# Reviewing a minibinder against a putative Xanthomonadales thioesterase

A lone tryptophan sits on a helix of the target, between a patch of aliphatic side chains and a set of strands bearing aromatic and basic residues. This site belongs to a putative thioesterase domain-containing protein from Xanthomonadales, and the sequence shown may be just one domain of it. The binder is a helical minibinder of 69 residues. All structures and effects on binding here are computational predictions, not measurements.

Target sequence: MNANDSAATALESHIRGTIPLADAMDLKLRRYTGDLLEMTAPLAPNVNDKGCAFGGSMASLLTLAGWGLIELGLRAEGQDCDIYVGNSELRYQEPVWGELRGIARFVESDALARLAHALRSRGKGHIDVVCEIVGKQRPATLLTARFFARLRGK

Starting binder: SDDEEDEEMKAVIELYEKGGGTDMLEFMFLMQLLQAKEKGDEKAFAAVMASYPKKHHEKLLKYLAKFES

A model of the two together, with the target as the first chain:
């Protein structure tokens, strides 16, 4: 198991241990590459009365995927940060009738490096992520979000 | 600009501290509800509530009440 796999496993356990809604969703952190994070959740605990995925579950999964991408990236940079979700925009494009697959990416390829620099120089910064629920022909749900980070205990 | 982003960050942290005791997901939904109220968008507010589990609505609304001003 490589360092990314170990970090992802630990983060999944932490999320489910500290956020009751995340545990109720039965989410799993499937993949972390450094520039991409994938989370999934089964349909059954996340189903609405019409038989498709609950909108709040999709929003929750994507927010946690975006947060996790940043958290693991900053940990890899050796930076211990408080991370706050700021403004976000959700676009529901089509229903999801099966497993929820959420994928988070940085909007810009150098975003993590720029955030790490801001943290070293100013103790705080921001970073934008884009996240999607995988759909059949296009993303089923899109999230764009800005997160804020500051050095813990600084 | 950095000044605008610093003010945005201060506002977010202030809300988080005022809502003390919320987890990240609860805070995310609170932010969406507050945004809808600020815009007077009753349809958006209702949509956020509908996307949140009904058994937790009372708790979420109690947290939201802390931000009434």
């Amino acid at each position: 198991m490589n360092a990314n796999d170990s970090a992802a496993t630990a983060l999944e356990s932490h999320i489910r241990g500290t956020i009751p809604l995340a545990d109720a969703m039965d989410l799993k952190l499937r993949r972390y590459t450094g520039d991409l994070l994938e989370m999934t959740a089964p349909l059954a605990p996340n189903v609405n009365d019409k038989g498709c995925a609950f909108g709040g579950s999709m929003a929750s999964l994507l927010t946690l995927a975006g947060w996790g991408l940043i958290e693991l990236g900053l940990r890899a940079e050796g930076q211990d940060c408080d991370i706050y979700v700021g403004n976000s925009e959700l676009r529901y494009q089509e229903p999801v009738w099966g497993e929820l697959r959420g994928i988070a990416r940085f909007v810009e390829s150098d975003a993590l490096a720029r955030l790490a620099h801001a943290l070293r120089s100013r103790g705080k910064g921001h970073i934008d992520v884009v996240c999607e629920i995988v759909g059949k022909q296009r993303p089923a749900t899109l999230l764009t979000a800005r997160f804020f980070a500051r050095l813990r205990g600084k | 600009s950095d000044d605008e982003e610093d003010e945005e960050m201060k506002a977010v942290i202030e809300l988080y501290e005022k809502g003390g005791g919320t987890d990240m997901l609860e805070f995310m939904f609170l932010m969406q509800l507050l945004q809808a109220k600020e815009k007077g968008d009753e349809k958006a507010f209702a949509a956020v509530m509908a996307s949140y589990p009904k058994k937790h609505h009372e708790k979420l609304l109690k947290y939201l009440a802390k931000f009434e001003s």

Initially, the binder's first helix lies along the target's strands, where binder Glu5, Asp6, Glu8 and Glu17 form salt bridges. Its second helix meets the target's helices around Ser60, Leu64 and the tryptophan, Trp67. Each round mutates the baseline, meaning the best design so far, and is compared with it. All mutations are in the binder.

## 1. p.Met24Pro

When p.Met24Pro is introduced into the baseline, predicted binding declines. Met24, at the start of the second helix, lies against target Thr63, Leu64 and Trp67. Proline reaches only target Ile19, which binder Asp23 stops touching. The short ring probably cannot span the hydrophobic surface that a flexible methionine covers.

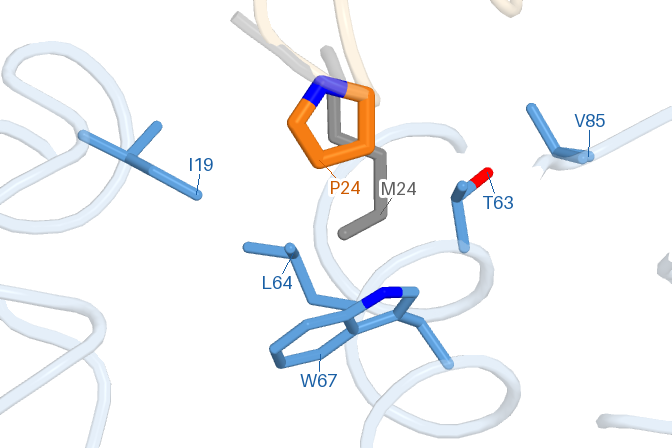
Close-up of p.Met24Pro with target Ile19, Thr63, Leu64 and Trp67, showing the old side chain in gray, the new one in orange and target residues in blue. Only one of the repeated predictions is pictured each time, with dashes for its possible hydrogen bonds; the text goes by what most predictions agree on, which may be fewer bonds.

## 2. p.Met24Pro and p.Met28His

In the variant with p.Met24Pro and p.Met28His, the modelled interaction is greatly weakened. No reliable placement of the binder emerges. Met28 normally rests on target Ala59 and Thr63, a turn along from Met24. Since proline alone does less harm, the histidine appears to add to the damage, perhaps by bringing a polar ring onto a largely nonpolar patch.

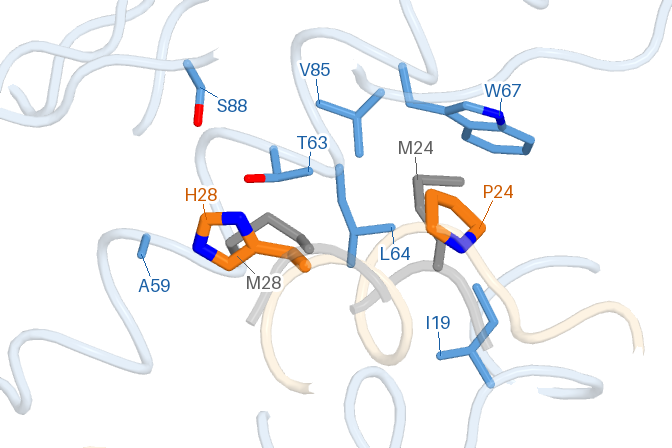
The p.Met24Pro and p.Met28His mutations with target Ala59, Thr63, Leu64 and Trp67.

## 3. p.Glu58Asp

The p.Glu58Asp variant brings neither gain nor loss in predicted binding. This fourth-helix position has no lasting contact with the target in either form, and the shorter side chain keeps the same charge. The baseline stays.

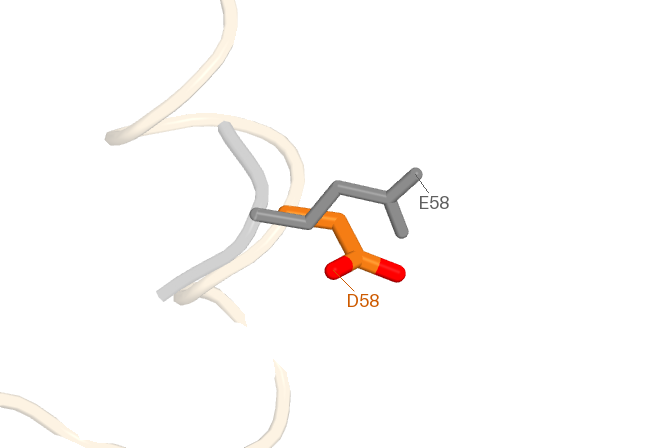
The p.Glu58Asp mutation, with no target residue near enough to draw.

## 4. p.Asp23Asn and p.Phe29Leu

For p.Asp23Asn with p.Phe29Leu, predicted affinity falls below the baseline. Loop position 23 touches target Ile19 as either acid or amide. On the second helix, Phe29 covers target Gly56, whereas leucine only grazes target Leu21. Binder Leu25 trades target Thr63 for Ala22, and binder Tyr52 picks up target Leu21. Glycine leaves backbone exposed for a flat ring to lie on, so losing the ring is a plausible cause, though this pair cannot establish it.

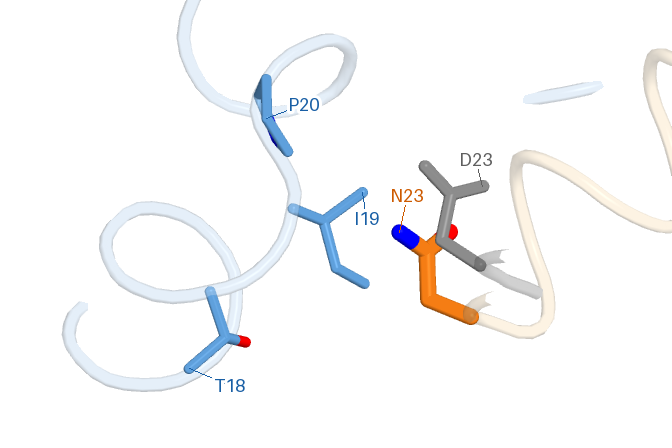
The p.Asp23Asn mutation with target Thr18, Ile19 and Pro20.

## 5. p.Tyr16Phe and p.Phe29Leu

Together, p.Tyr16Phe and p.Phe29Leu loosen the binder's predicted hold. Position 16, on the first helix, still meets target Tyr84 without its hydroxyl. Leu29 again gives up target Gly56, the shifts of round 4 recur, and binder His56 also reaches target Leu21. Suspicion falls on the mutation the two rounds share, although it is never tested alone.

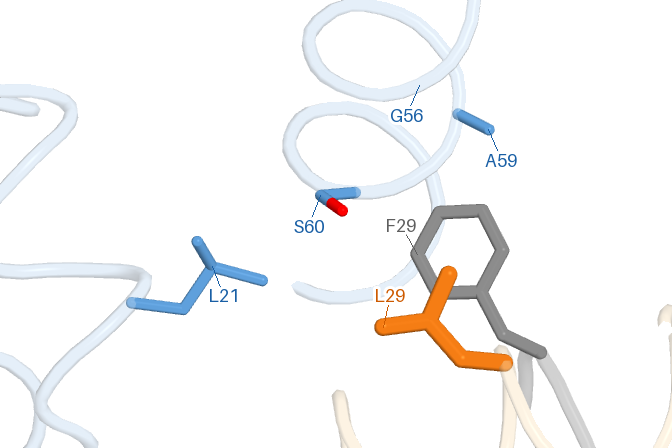
The p.Phe29Leu mutation with target Leu21, Gly56, Ala59 and Ser60.

## 6. p.Asp23Ile and p.Leu25Lys

When p.Asp23Ile and p.Leu25Lys enter the baseline, predicted binding drops sharply. The complex has no dependable arrangement. Leu25 normally nestles among target Ile19, Leu21, Ser60, Thr63 and Leu64, where a lysine would find no acidic partner. Burying that charge is the likelier problem, but the isoleucine beside target Ile19 may contribute.

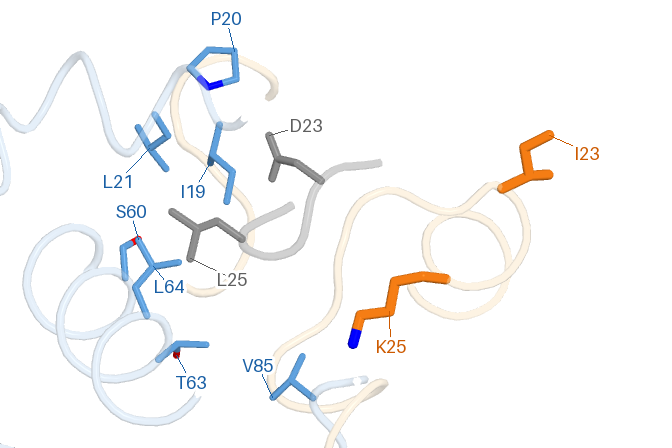
The p.Asp23Ile and p.Leu25Lys variant overlaid on the earlier pose, with target Ile19, Leu21, Ser60 and Leu64.

## 7. p.Met24Gly and p.Phe27Trp

With p.Met24Gly and p.Phe27Trp, the computed interaction is much weaker. The binder's position becomes uncertain. Glycine removes the side chain that reaches target Leu64 and Trp67, and it favors helices poorly. Tryptophan enlarges the ring that sits against target Val85. A gap, crowding or both could be responsible.

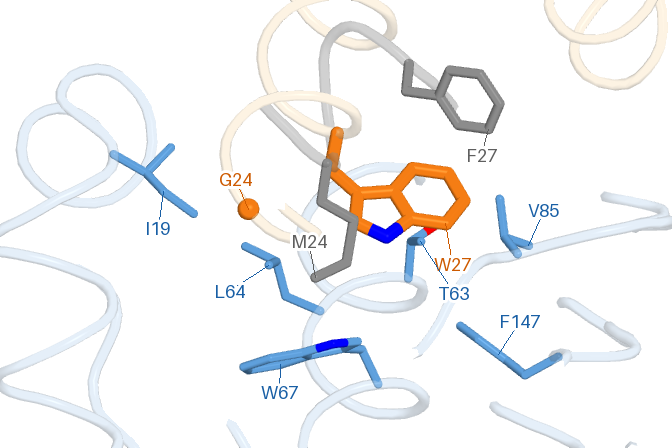
The p.Met24Gly and p.Phe27Trp mutations with target Thr63, Leu64, Trp67 and Val85.

## 8. p.Asp23Pro and p.Pro53Ser

The variant carrying p.Asp23Pro and p.Pro53Ser is dropped, with far poorer predicted binding. No trustworthy docking remains. Both positions lie in loops, with Asp23 against target Ile19 and Pro53 against target Phe54. One loop gains a backbone constraint while the other loses one, and either change could misplace the adjoining helix.

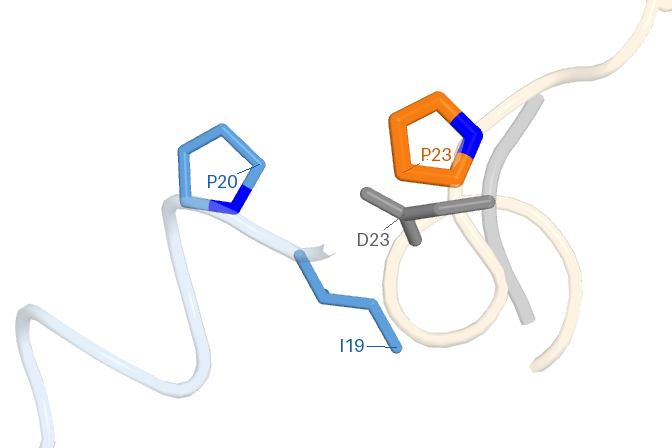
The p.Asp23Pro mutation with target Ile19 and Pro20.

## 9. p.His56Phe

For p.His56Phe, predicted affinity improves on the baseline. His56, on the fourth helix, makes no persistent contact, but phenylalanine settles against target Pro20, Leu21 and Ala24. Binder Tyr52 also gains target Leu21. A nonpolar ring seems to suit this hydrophobic patch better than the polar imidazole, extending the interface. The mutation is carried forward.

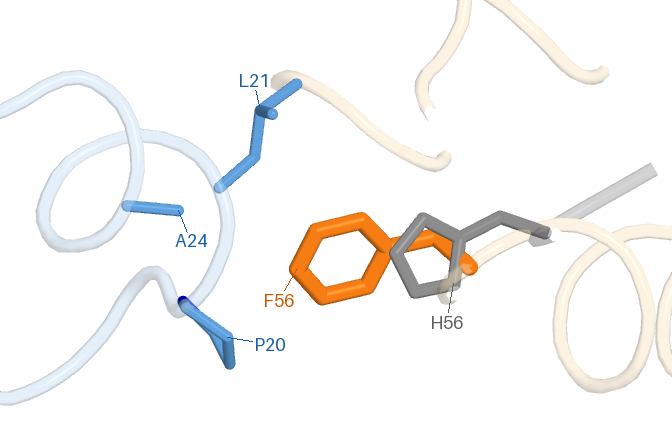
The p.His56Phe mutation with target Pro20, Leu21 and Ala24.

## 10. p.Leu15Ile and p.Glu38Gln

The combination of p.Leu15Ile and p.Glu38Gln tightens the predicted hold. Neither position, on the first and second helices respectively, engages the target consistently before or after, and binder Met24 even loses target Leu64. The contacts do not explain the gain, and neither mutation can be credited separately. Both join the baseline.

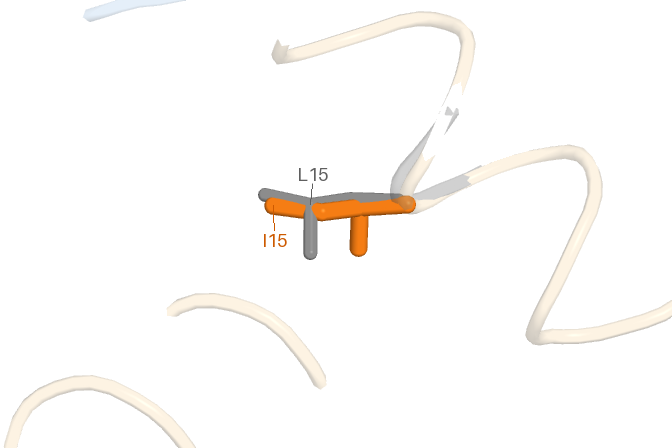
The p.Leu15Ile mutation, with no target residue within drawing range.

## 11. p.Met9Asp and p.Pro53Phe

When p.Met9Asp and p.Pro53Phe are introduced, predicted binding declines steeply. The binder has no convincing placement. Met9, on the first helix, lies against target Lys124, Phe148 and Arg150. Aspartate might seem suited to the basic residues, but it cannot match methionine's packing against their long stems and the aromatic ring. Pro53, which touches target Leu21 in this baseline, gives way to a bulky residue that no longer stiffens the loop. Either could account for the loss.

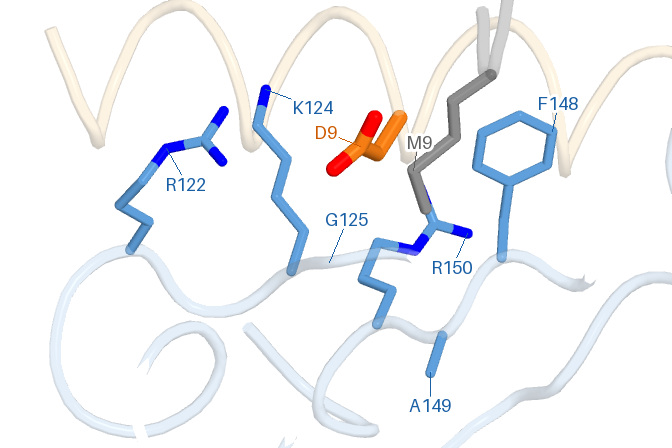
The p.Met9Asp mutation, with the variant overlaid on the earlier pose, beside target Lys124, Phe148 and Arg150.

## 12. p.Phe29Ala

In the p.Phe29Ala variant, the modelled interaction is severely weakened. Alanine loses the contact with target Gly56 and finds no other, while a gained contact between binder Val12 and target Gly86 does not compensate. This single mutation shows that Phe29 matters. Together with the leucine variants, it suggests that the position needs the ring's bulk and shape, possibly for the binder's own packing as well.

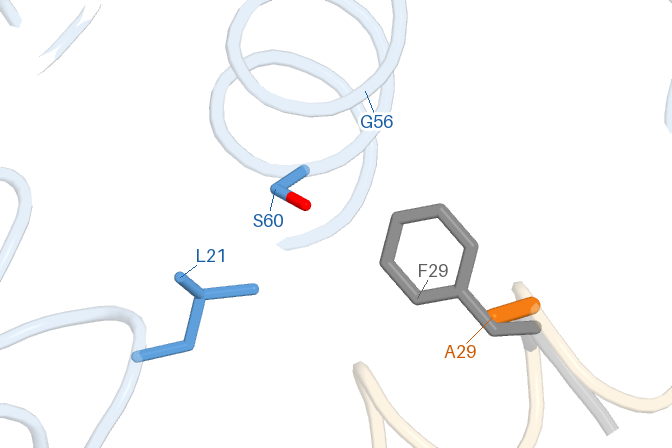
The p.Phe29Ala mutation with target Leu21, Gly56 and Ser60.

## 13. p.Lys55Phe

The p.Lys55Phe variant is set aside, as it is predicted to bind worse. Lys55, on the fourth helix, only brushes target Ala24, whereas phenylalanine packs against target Leu21 and Ala24. Binder Met24, Leu25 and Tyr52 gain contacts too, but binder Pro53 loses target Leu21 and binder Phe56 loses target Pro20. The new ring appears to compete for a patch that its neighbors already cover well.

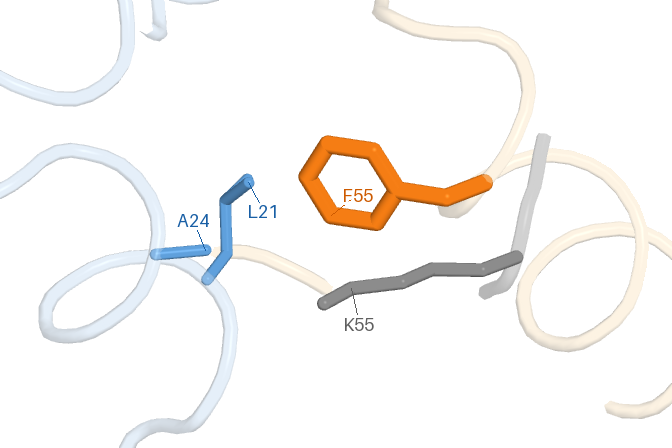
The p.Lys55Phe mutation with target Leu21 and Ala24.

## 14. p.Leu25Phe

For p.Leu25Phe, predicted affinity falls far below the baseline. The binder can no longer be placed with confidence. Leucine fits among target Ile19, Leu21, Ser60 and Leu64, and the larger, rigid ring probably does not. Considered alongside the lysine variant of round 6, this suggests a pocket that selects for shape as well as hydrophobicity.

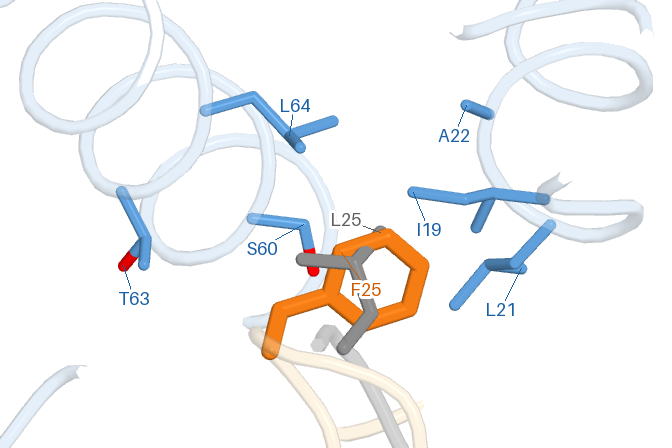
The p.Leu25Phe mutation with target Ile19, Leu21, Ser60 and Leu64.

## 15. p.Asp2Lys

The p.Asp2Lys mutation leaves the predicted hold looser. Asp2, near the start of the first helix, makes only glancing contact with target Arg122. Lysine puts a positive charge next to that arginine, so repulsion is the likely cost, even at the edge of the interface.

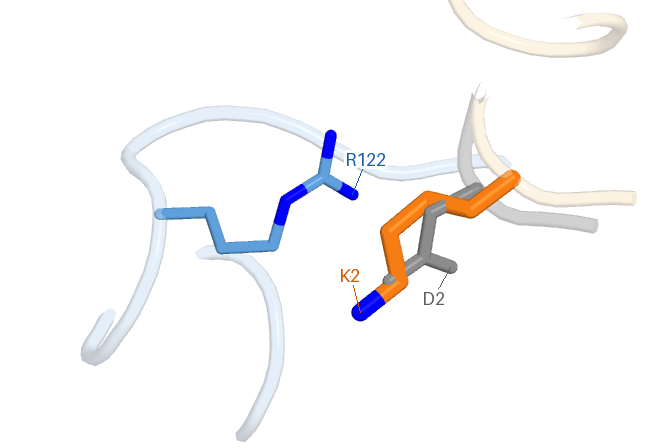
The p.Asp2Lys mutation with target Arg122.

## 16. p.Glu8Phe

When p.Glu8Phe is introduced, predicted binding holds about steady. Glu8, on the first helix, rests on target Phe148, but the new ring finds no stable partner and the binder shifts. Binder Glu5 moves from target His126, losing a hydrogen bond, to Phe148, and binder Met9 gains target Gly86. Binder Asp6 loses its salt bridge to target Arg122, while binder Glu17 approaches the like-charged target Asp82. The contacts do not make clear why these changes even out. The baseline is unchanged.

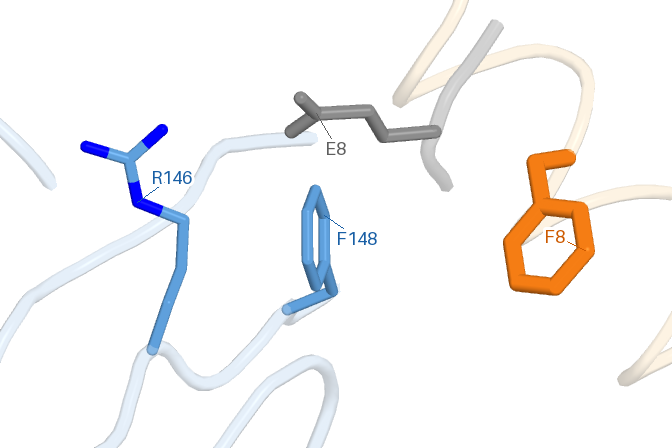
The p.Glu8Phe mutation with target Arg146 and Phe148.

## 17. p.Tyr16Leu and p.Phe29Tyr

In the variant with p.Tyr16Leu and p.Phe29Tyr, the computed interaction is weakened. Leu16 still touches target Tyr84. Tyr29 replaces packing on target Gly56 with hydrogen bonds to that residue's backbone and to target Ser60, and binder Met31 gains target Gly86. The new bonds may not repay the cost of stripping water from a hydroxyl, or the missing aromatic ring at position 16 may outweigh them.

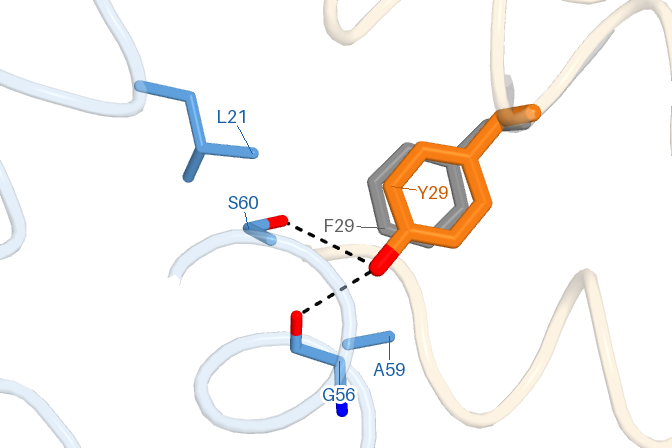
The p.Phe29Tyr mutation with target Leu21, Gly56, Ala59 and Ser60.

## 18. p.Asp23Asn and p.Ser51Met

The variant with p.Asp23Asn and p.Ser51Met is kept, as it is predicted to bind better. Asn23 retains the contact with target Ile19. Ser51, on the third helix, by now only skims target Gly56 and Ser57, whereas methionine packs against Gly56. Binder Phe29 loses that contact, and binder Met24 gains target Leu64 and Val85. Fuller coverage of the glycine is a plausible explanation, but neither mutation is tested alone. Both enter the baseline.

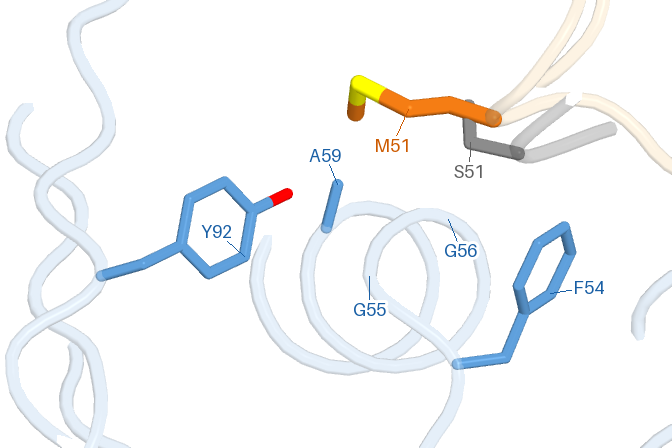
The p.Ser51Met mutation with target Phe54, Gly55, Gly56, Ala59 and Tyr92.

## 19. p.Tyr16Gln

For p.Tyr16Gln, predicted affinity shows a large decline from the baseline. Glutamine still touches target Tyr84, but binder Met24 loses target Leu64 and Val85, and binder Pro53 loses target Phe54. A flexible, polar side chain may brace the binder less well than a ring, with effects across the interface. The milder losses with phenylalanine and leucine fit that reading, though both come paired with other mutations on earlier baselines.

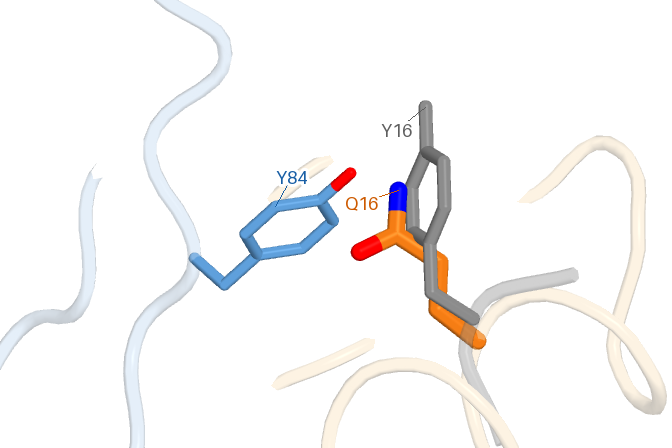
The p.Tyr16Gln mutation with target Tyr84.

## The resulting design and what the target favors

The best design is that of round 18, carrying p.Leu15Ile, p.Asp23Asn, p.Glu38Gln, p.Ser51Met and p.His56Phe. It is predicted to bind far better than the starting binder, and its interface is modelled with confidence.

Final binder: SDDEEDEEMKAVIEIYEKGGGTNMLEFMFLMQLLQAKQKGDEKAFAAVMAMYPKKFHEKLLKYLAKFES

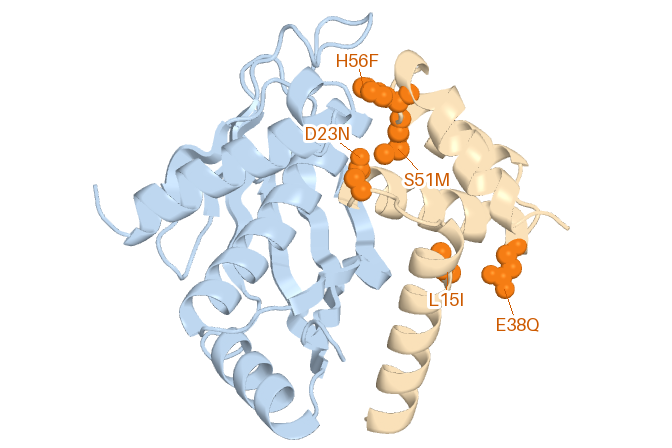
The whole final complex, with the target in pale blue, the binder in pale orange and side chains that differ from the start as orange spheres.

The predictions favor a closely fitted hydrophobic center on the binder's second helix. That means leucine at position 25 among target Ile19, Leu21, Ser60 and Leu64, methionine at 24 reaching target Trp67, and methionine at 28 over target Ala59 and Thr63. Binder Phe27 rests on target Val85 throughout the start and finish, and Phe29 is worth retaining even though Met51 ends up covering target Gly56. Beside this center, phenylalanine at 56 suits target Pro20, Leu21 and Ala24, with binder Tyr52 and Pro53 alongside.

Along the target's strands, the predictions favor binder Tyr16 against target Tyr84, and the best design keeps binder Met9 against target Phe148. Acidic binder residues at 5 and 6 pair with target Arg146, Arg122 and Lys124.

The models argue against shortening binder positions 24 or 29, placing a ring or probably a charge at 25, putting glutamine at 16, adding a competing aromatic at 55, or bringing a positive charge near target Arg122. Extra contacts or hydrogen bonds alone do not guarantee better predicted binding, so each is best judged by what it displaces.